The target is a DUF5615 domain-containing protein from Halobacteria, and the sequence shown may be one domain of it. Its site combines a loop, a neighbouring helix and the residues around the helix's end. The binder is a nanobody of 113 residues.

Target sequence: MRVLADEHIPPAYVSALRGEGHDIVTVGDEIALGAEDTTLLAYARETDRVILSEDTDFRGADPERKVGDHPGVLACDTAATPGEIATAVRRIEAFADGLMGTVFFVPGNWL

Starting nanobody: QVQLVESGGGLVQPGRSLRLSCAASGYIIEYYTMAWYRQAPGKQRELVASINFRGSPEYADSVKGRFTISRDNGKNTVYLQMNSLKPEDTAVYYCNVRHGRYWGQGTQVTVSS

Modelled complex:
Amino acid sequence: MRVLADEHIPPAYVSALRGEGHDIVTVGDEIALGAEDTTLLAYARETDRVILSEDTDFRGADPERKVGDHPGVLACDTAATPGEIATAVRRIEAFADGLMGTVFFVPGNWL
Amino acid sequence: QVQLVESGGGLVQPGRSLRLSCAASGYIIEYYTMAWYRQAPGKQRELVASINFRGSPEYADSVKGRFTISRDNGKNTVYLQMNSLKPEDTAVYYCNVRHGRYWGQGTQVTVSS
Repeated sequence: MRVLADEHIPPAYVSALRGEGHDIVTVGDEIALGAEDTTLLAYARETDRVILSEDTDFRGADPERKVGDHPGVLACDTAATPGEIATAVRRIEAFADGLMGTVFFVPGNWL
Repeated sequence: QVQLVESGGGLVQPGRSLRLSCAASGYIIEYYTMAWYRQAPGKQRELVASINFRGSPEYADSVKGRFTISRDNGKNTVYLQMNSLKPEDTAVYYCNVRHGRYWGQGTQVTVSS
């Protein structure tokens, strides 16, 4: 899976996902820290990357993040273990019917 | 919605110089790593140069020392200064965000006698 991880994602999550062969770009590597959400969304669209972000950003979320103008969002519970995150993402990749315009809570019900 | 327009290509003799421009609209390049790519007939598109949001450039070995990437965030524009051009530099040149999947028309550079 091709992923853009925001700056709040624990490094251990990025490492676990890379260990499973996912292609992860992090904010701070390809995009300046402090970029607005619209800038992150534009980059995600231009690079065909699913956004990896904290789940709290989506529980009362900005309509742009909720509606189908993004390649997909993985909204992480950062209390989860890296293994739980990696398992859930693997199952979403295998079993979801596309990610376009959809927010998945991770691990959510994917364990 | 995002648009990148390349310009400045042309037909030149070996050893001459060209300056390519990439004007962006629909987003602010200041926050991105921007790149120039090229594609010769029958070949895959290849990275030529990139410049990160801090202004640090990287170059393909084949162009290092001859090409210079730069950015003007105030004009929302990226440049490629191409010096000492060779026939093997003949290609369509594209700009994009680094790892971008959507391409404009590009600008043709032809280096021949």

Numbering runs sequentially along each chain, with no antibody scheme. The target's loop spans Gly28 to Ala35, and its helix presents Thr39, Tyr43 and Glu46. Each step changes the parent sequence, meaning the best nanobody so far. Nothing here is measured in a lab: every structure and every effect is a computed prediction.

Problem: Describe how the Phe53Arg variant binds the target compared with the parent sequence.

Solution: It is predicted to bind more weakly, and the change is dropped. In CDR2, Phe53 rests against target Gly28, Glu30, Ile31 and Ala32. With arginine, the nanobody cannot be placed reliably. A flat ring probably suits this loop better than a flexible, charged chain, despite the acidic residues nearby.

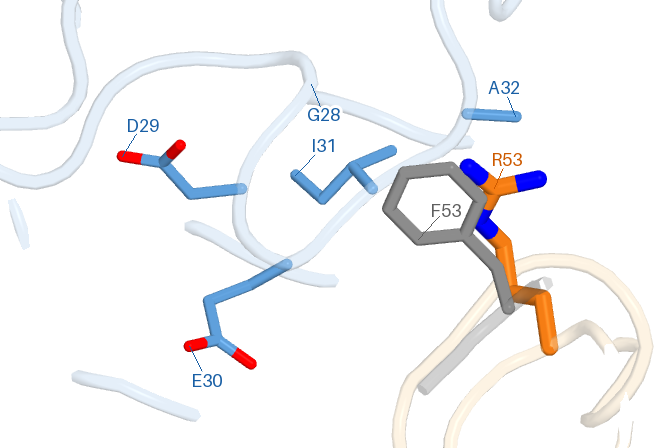
Phe53Arg, with the old side chain in gray, the new one in orange and target residues Gly28 to Ala32 in blue. Dashes in these pictures mark polar contacts in a single prediction; the text counts only contacts that most of the models share.

Problem: Predict the outcome of Val97Met on complex formation with the target.

Solution: Complex formation is predicted to be disfavoured, so valine stays. Val97, in CDR3, touches Tyr43 on the target's helix. The variant has no dependable modelled arrangement, though methionine may simply be too long for a spot that suits compact valine.

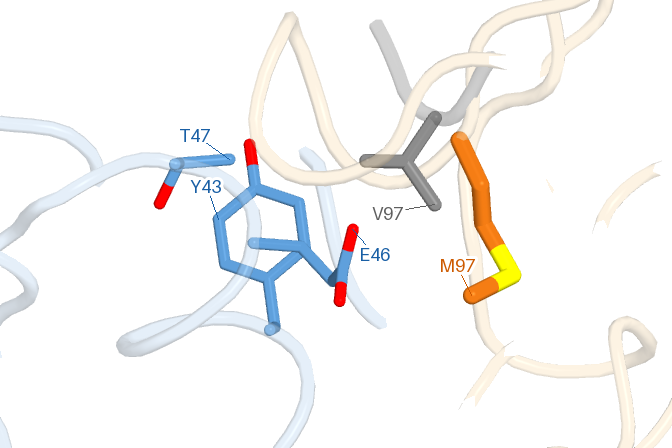
Val97Met overlaid on the parent's pose, with target Tyr43, Glu46 and Thr47.

Problem: Is the Arg98Asn variant predicted to strengthen or weaken binding to the target?

Solution: It is predicted to weaken it, and arginine remains. Arg98 in CDR3 forms a salt bridge with target Glu30 and a backbone hydrogen bond to target Tyr43. Short, neutral asparagine cannot supply that charge pairing, which may explain the loss, but its contacts are uncertain.

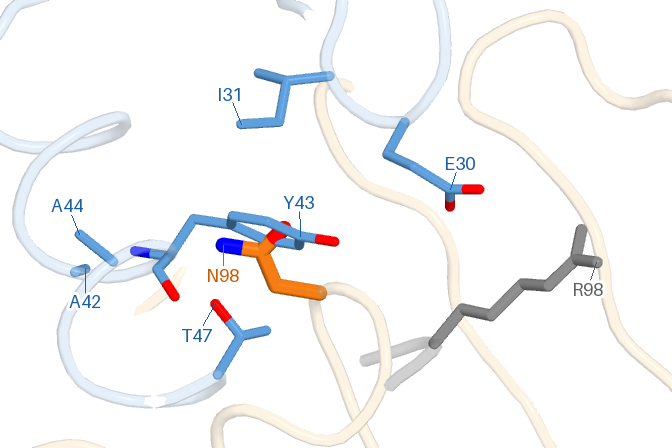
Arg98Asn overlaid on the parent's pose, with target residues including Glu30 and Tyr43.

Problem: Does the Phe53Tyr variant represent an improvement in binding to the target?

Solution: Yes, a predicted improvement, and it becomes the parent sequence. Tyrosine keeps the ring's contacts with the target loop and adds a hydrogen bond to the backbone of target Gly28. The added hydroxyl appears to gain a polar contact without sacrificing packing.

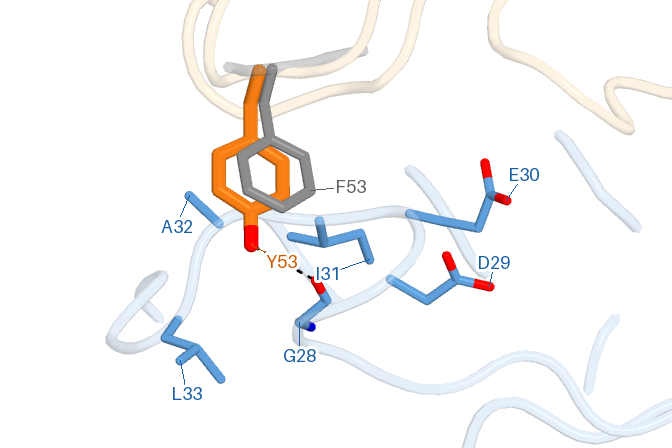
Phe53Tyr beside target residues Gly28 to Leu33.

Problem: Would Arg101Lys help or hurt the interaction with the target?

Solution: It is expected to hurt, and is set aside. Arg101 in CDR3 lies against target Arg2 and Thr47, and shares a backbone hydrogen bond with target Glu46. Lysine keeps all this, including the like charge near target Arg2, and also touches target Asp48. These contacts do not explain the decline.

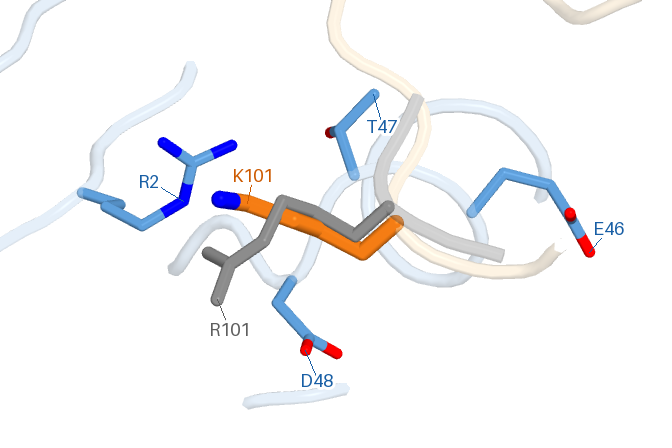
Arg101Lys with target Arg2, Glu46, Thr47 and Asp48.

Problem: Is it true that Thr33Lys would leave binding to the target unaffected?

Solution: No, predicted binding drops sharply, and the change is rejected. Thr33 in CDR1 sits against target Glu30 and hydrogen-bonds to its backbone. Lysine offers an opposite charge, yet no reliable complex emerges. There is probably too little room for it where the backbones meet.

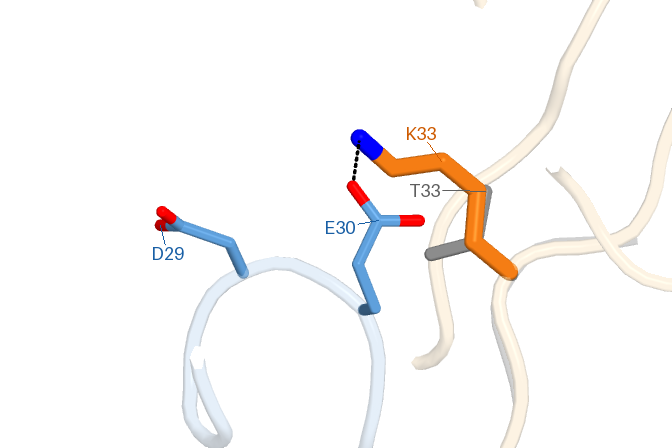
Thr33Lys with target Asp29 and Glu30.

Problem: Describe how the Arg98Tyr variant binds the target compared with the parent sequence.

Solution: It is predicted to bind far more weakly, so Arg98 stays. Like asparagine, tyrosine cannot form the salt bridge to target Glu30, and its rigid ring may also fit poorly. The variant's placement is too uncertain to confirm either idea.

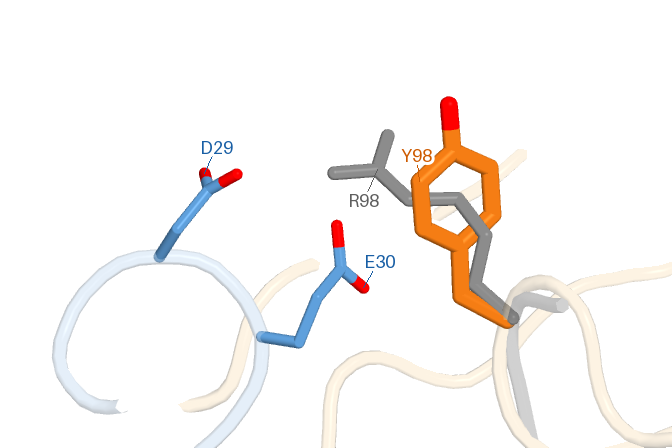
Arg98Tyr overlaid on the parent's pose, with target Asp29 and Glu30.

Problem: Predict the outcome of His99Thr on complex formation with the target.

Solution: Complex formation is predicted to be favoured, and the change is carried forward. His99 in CDR3 touches and hydrogen-bonds to target Glu30. Threonine instead hydrogen-bonds to target Tyr43 and Arg49, and through its backbone to target Arg2. Binder Arg101 gains contact with target Asp48, while binder Tyr53 loses target Glu30. The new polar links plausibly outweigh what is given up.

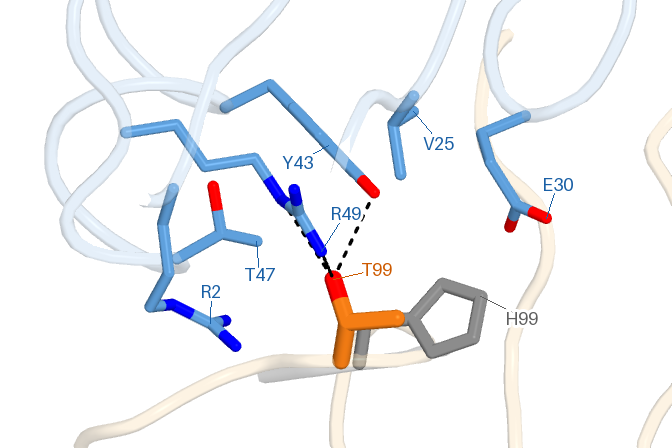
His99Thr with target residues including Arg2, Glu30, Tyr43 and Arg49.

Problem: Is the Thr33Pro variant predicted to strengthen or weaken binding to the target?

Solution: It is predicted to weaken it, and the parent sequence stands. Proline, lacking both a hydroxyl and a backbone NH, trades the hydrogen bonds with target Glu30 for packing against target Ile31. Binder Tyr53 also loses its hold on target Gly28, and binder Arg98 its salt bridge. Fresh loop contacts from binder Tyr31 and Tyr53 apparently do not compensate.

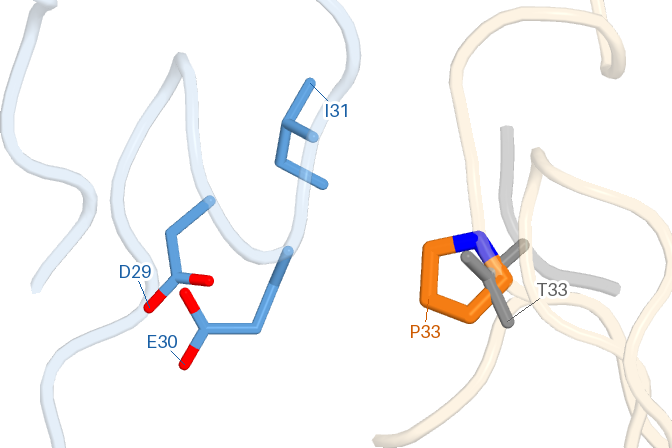
Thr33Pro with target Asp29, Glu30 and Ile31.

Problem: Does Val97Met, made in the current parent sequence, represent an improvement in binding?

Solution: No, it is a predicted regression, and valine is kept. Methionine retains valine's contact with target Tyr43 and reaches target Glu46 as well. The contacts show no obvious penalty, but losses in two backgrounds suggest a preference for the smaller, branched side chain.

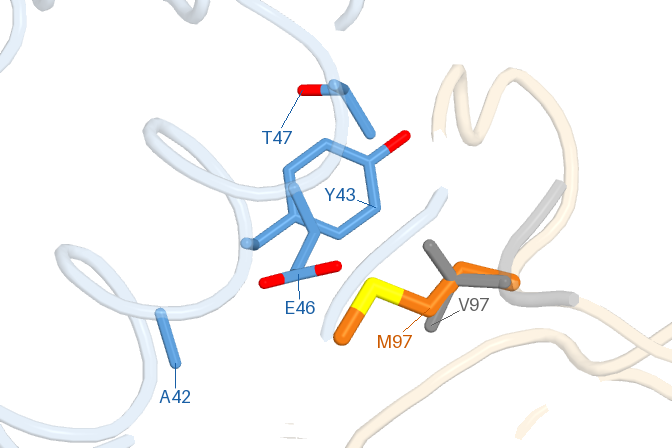
Val97Met with target Ala42, Tyr43, Glu46 and Thr47.

Problem: Would Tyr32Leu help or hurt the interaction with the target?

Solution: It is expected to help, and joins the parent sequence. Tyr32 in CDR1 nestles among target Ile31, Thr39 and Tyr43, hydrogen-bonding to the backbone of Thr39. Leucine keeps the packing without that bond. Binder Tyr27 now meets target Thr39 and Ala42, and the backbone of binder Ile28 bonds to target Thr39, while binder Tyr31 and Thr33 give up some contacts. The smaller side chain may let CDR1 settle against the helix.

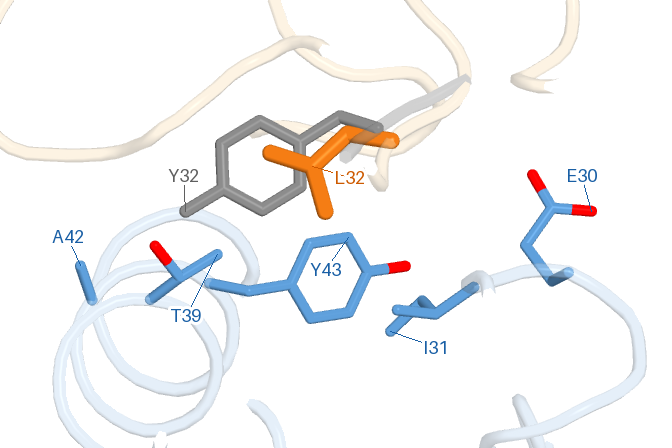
Tyr32Leu with target residues including Ile31, Thr39 and Tyr43.

Problem: Is it true that Thr99Gln would leave binding to the target unaffected?

Solution: No, computed binding drops, so threonine stays. Glutamine still hydrogen-bonds to target Arg49, but the backbone bond to target Arg2 disappears, as does the one from binder Ile28 to target Thr39. The longer side chain may displace the CDR3 backbone.

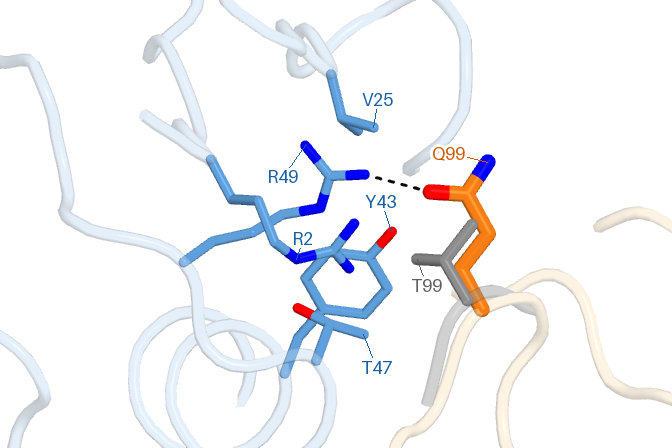
Thr99Gln with target residues including Arg2, Tyr43 and Arg49.

Problem: Describe how the Thr99Asn variant binds the target compared with the parent sequence.

Solution: It is predicted to bind much more weakly, and is discarded. Asparagine loses threonine's hydrogen bonds and only grazes target Arg2 and Thr47. Binder Thr33 loses its bond to the backbone of target Glu30, though binder Val2 gains contact with target Ala42. Polarity alone seems insufficient here, and threonine's shape probably matters.

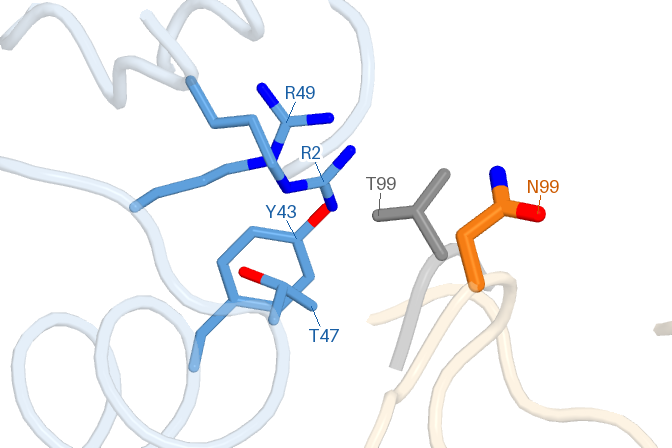
Thr99Asn with target Arg2, Tyr43, Thr47 and Arg49.

Problem: Predict the outcome of Arg54Phe on complex formation with the target.

Solution: Complex formation is predicted to be strongly disfavoured, and Arg54 remains. Neither residue at this CDR2 position touches the target consistently, so direct contacts offer no explanation. Binder Tyr27, Ile28 and Leu32 lose contacts with the target helix, while binder Thr33 regains a backbone bond with target Glu30. An indirect shift in CDR1, or less attraction to the acidic site, could be responsible.

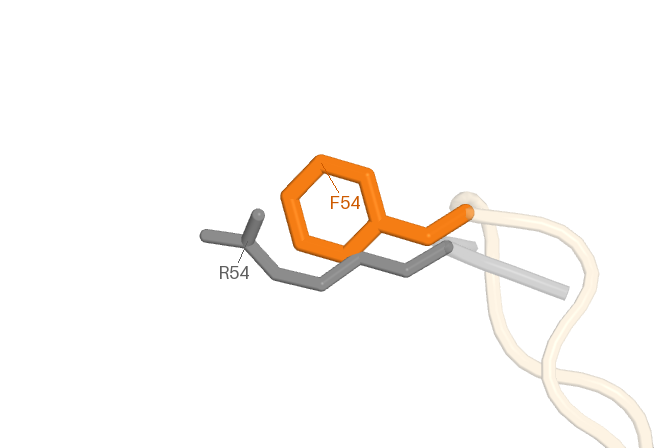
Arg54Phe, with no target residue near enough to draw.

Problem: Is Thr33Pro, made in the current parent sequence, predicted to strengthen or weaken binding?

Solution: It is predicted to strengthen it, and is adopted. Proline again exchanges hydrogen bonds with target Glu30 for contact with target Ile31, and binder Arg98 again loses its salt bridge. The parent differs from that of the earlier attempt only by Tyr32Leu. With leucine present, Thr33 already lacks its backbone-to-backbone bond, so proline plausibly has less to disrupt.

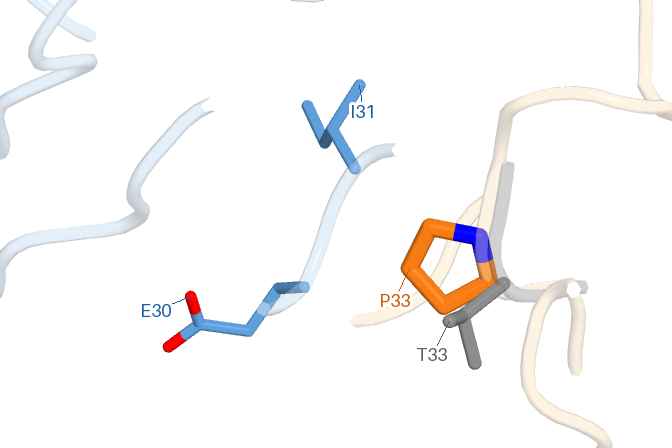
Thr33Pro with target Glu30 and Ile31.

Problem: Does Arg101Lys, made in the current parent sequence, represent an improvement in binding?

Solution: No; predicted binding is about the same, and arginine is retained. Both residues lie against target Arg2, Thr47 and Asp48 and share a backbone hydrogen bond with target Glu46, consistent with their doing a similar job in this background.

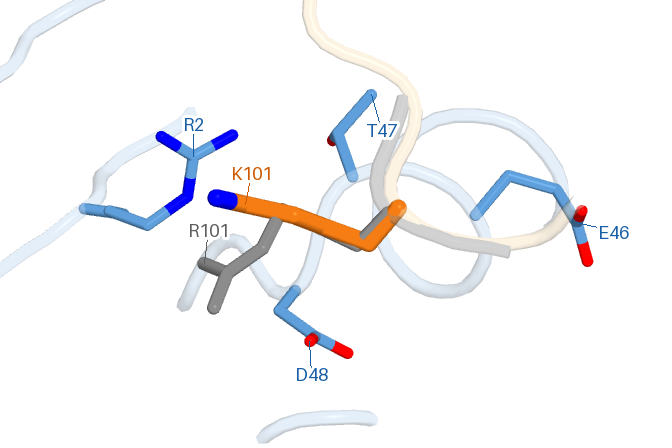
Arg101Lys beside target Arg2 and Glu46 to Asp48.

The best design overall is Tyr32Leu/Thr33Pro/Phe53Tyr/His99Thr. Its predicted binding is far better than that of the starting nanobody, and its interface is modelled with confidence.

Final nanobody: QVQLVESGGGLVQPGRSLRLSCAASGYIIEYLPMAWYRQAPGKQRELVASINYRGSPEYADSVKGRFTISRDNGKNTVYLQMNSLKPEDTAVYYCNVRTGRYWGQGTQVTVSS

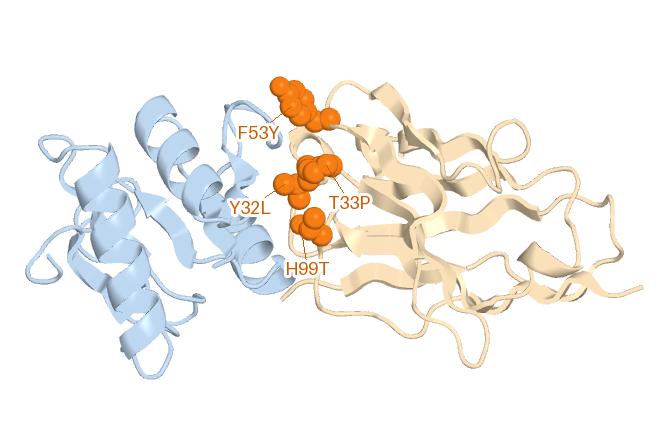
The whole final complex, with the target in pale blue, the binder in pale orange and the side chains that differ from the start as orange spheres.

The predictions favour a binder that covers both the target's loop and its helix. Against the loop, they favour aromatic rings, as at binder Tyr31 and Tyr53, although the latter's hydrogen bond to target Gly28 is absent from the final model. Against target Ile31 and Tyr43, they favour modestly sized nonpolar side chains: binder Leu32, Val97 and, once Leu32 is present, Pro33. Binder Tyr27 and the Ile28 backbone add a hold on target Thr39.

Near the helix's end, they favour a small hydroxyl-bearing residue, binder Thr99, linking to target Arg2 and Arg49, while binder Arg101 and Tyr102 cover target Glu46 to Asp48.

They disfavour arginine at binder position 53, lysine at 33, methionine at 97 and amide side chains at 99, and lysine at 101 is at best neutral. They also favour keeping binder Arg54 and Arg98: neither makes a steady contact in the final model, yet every replacement tried lowers predicted binding.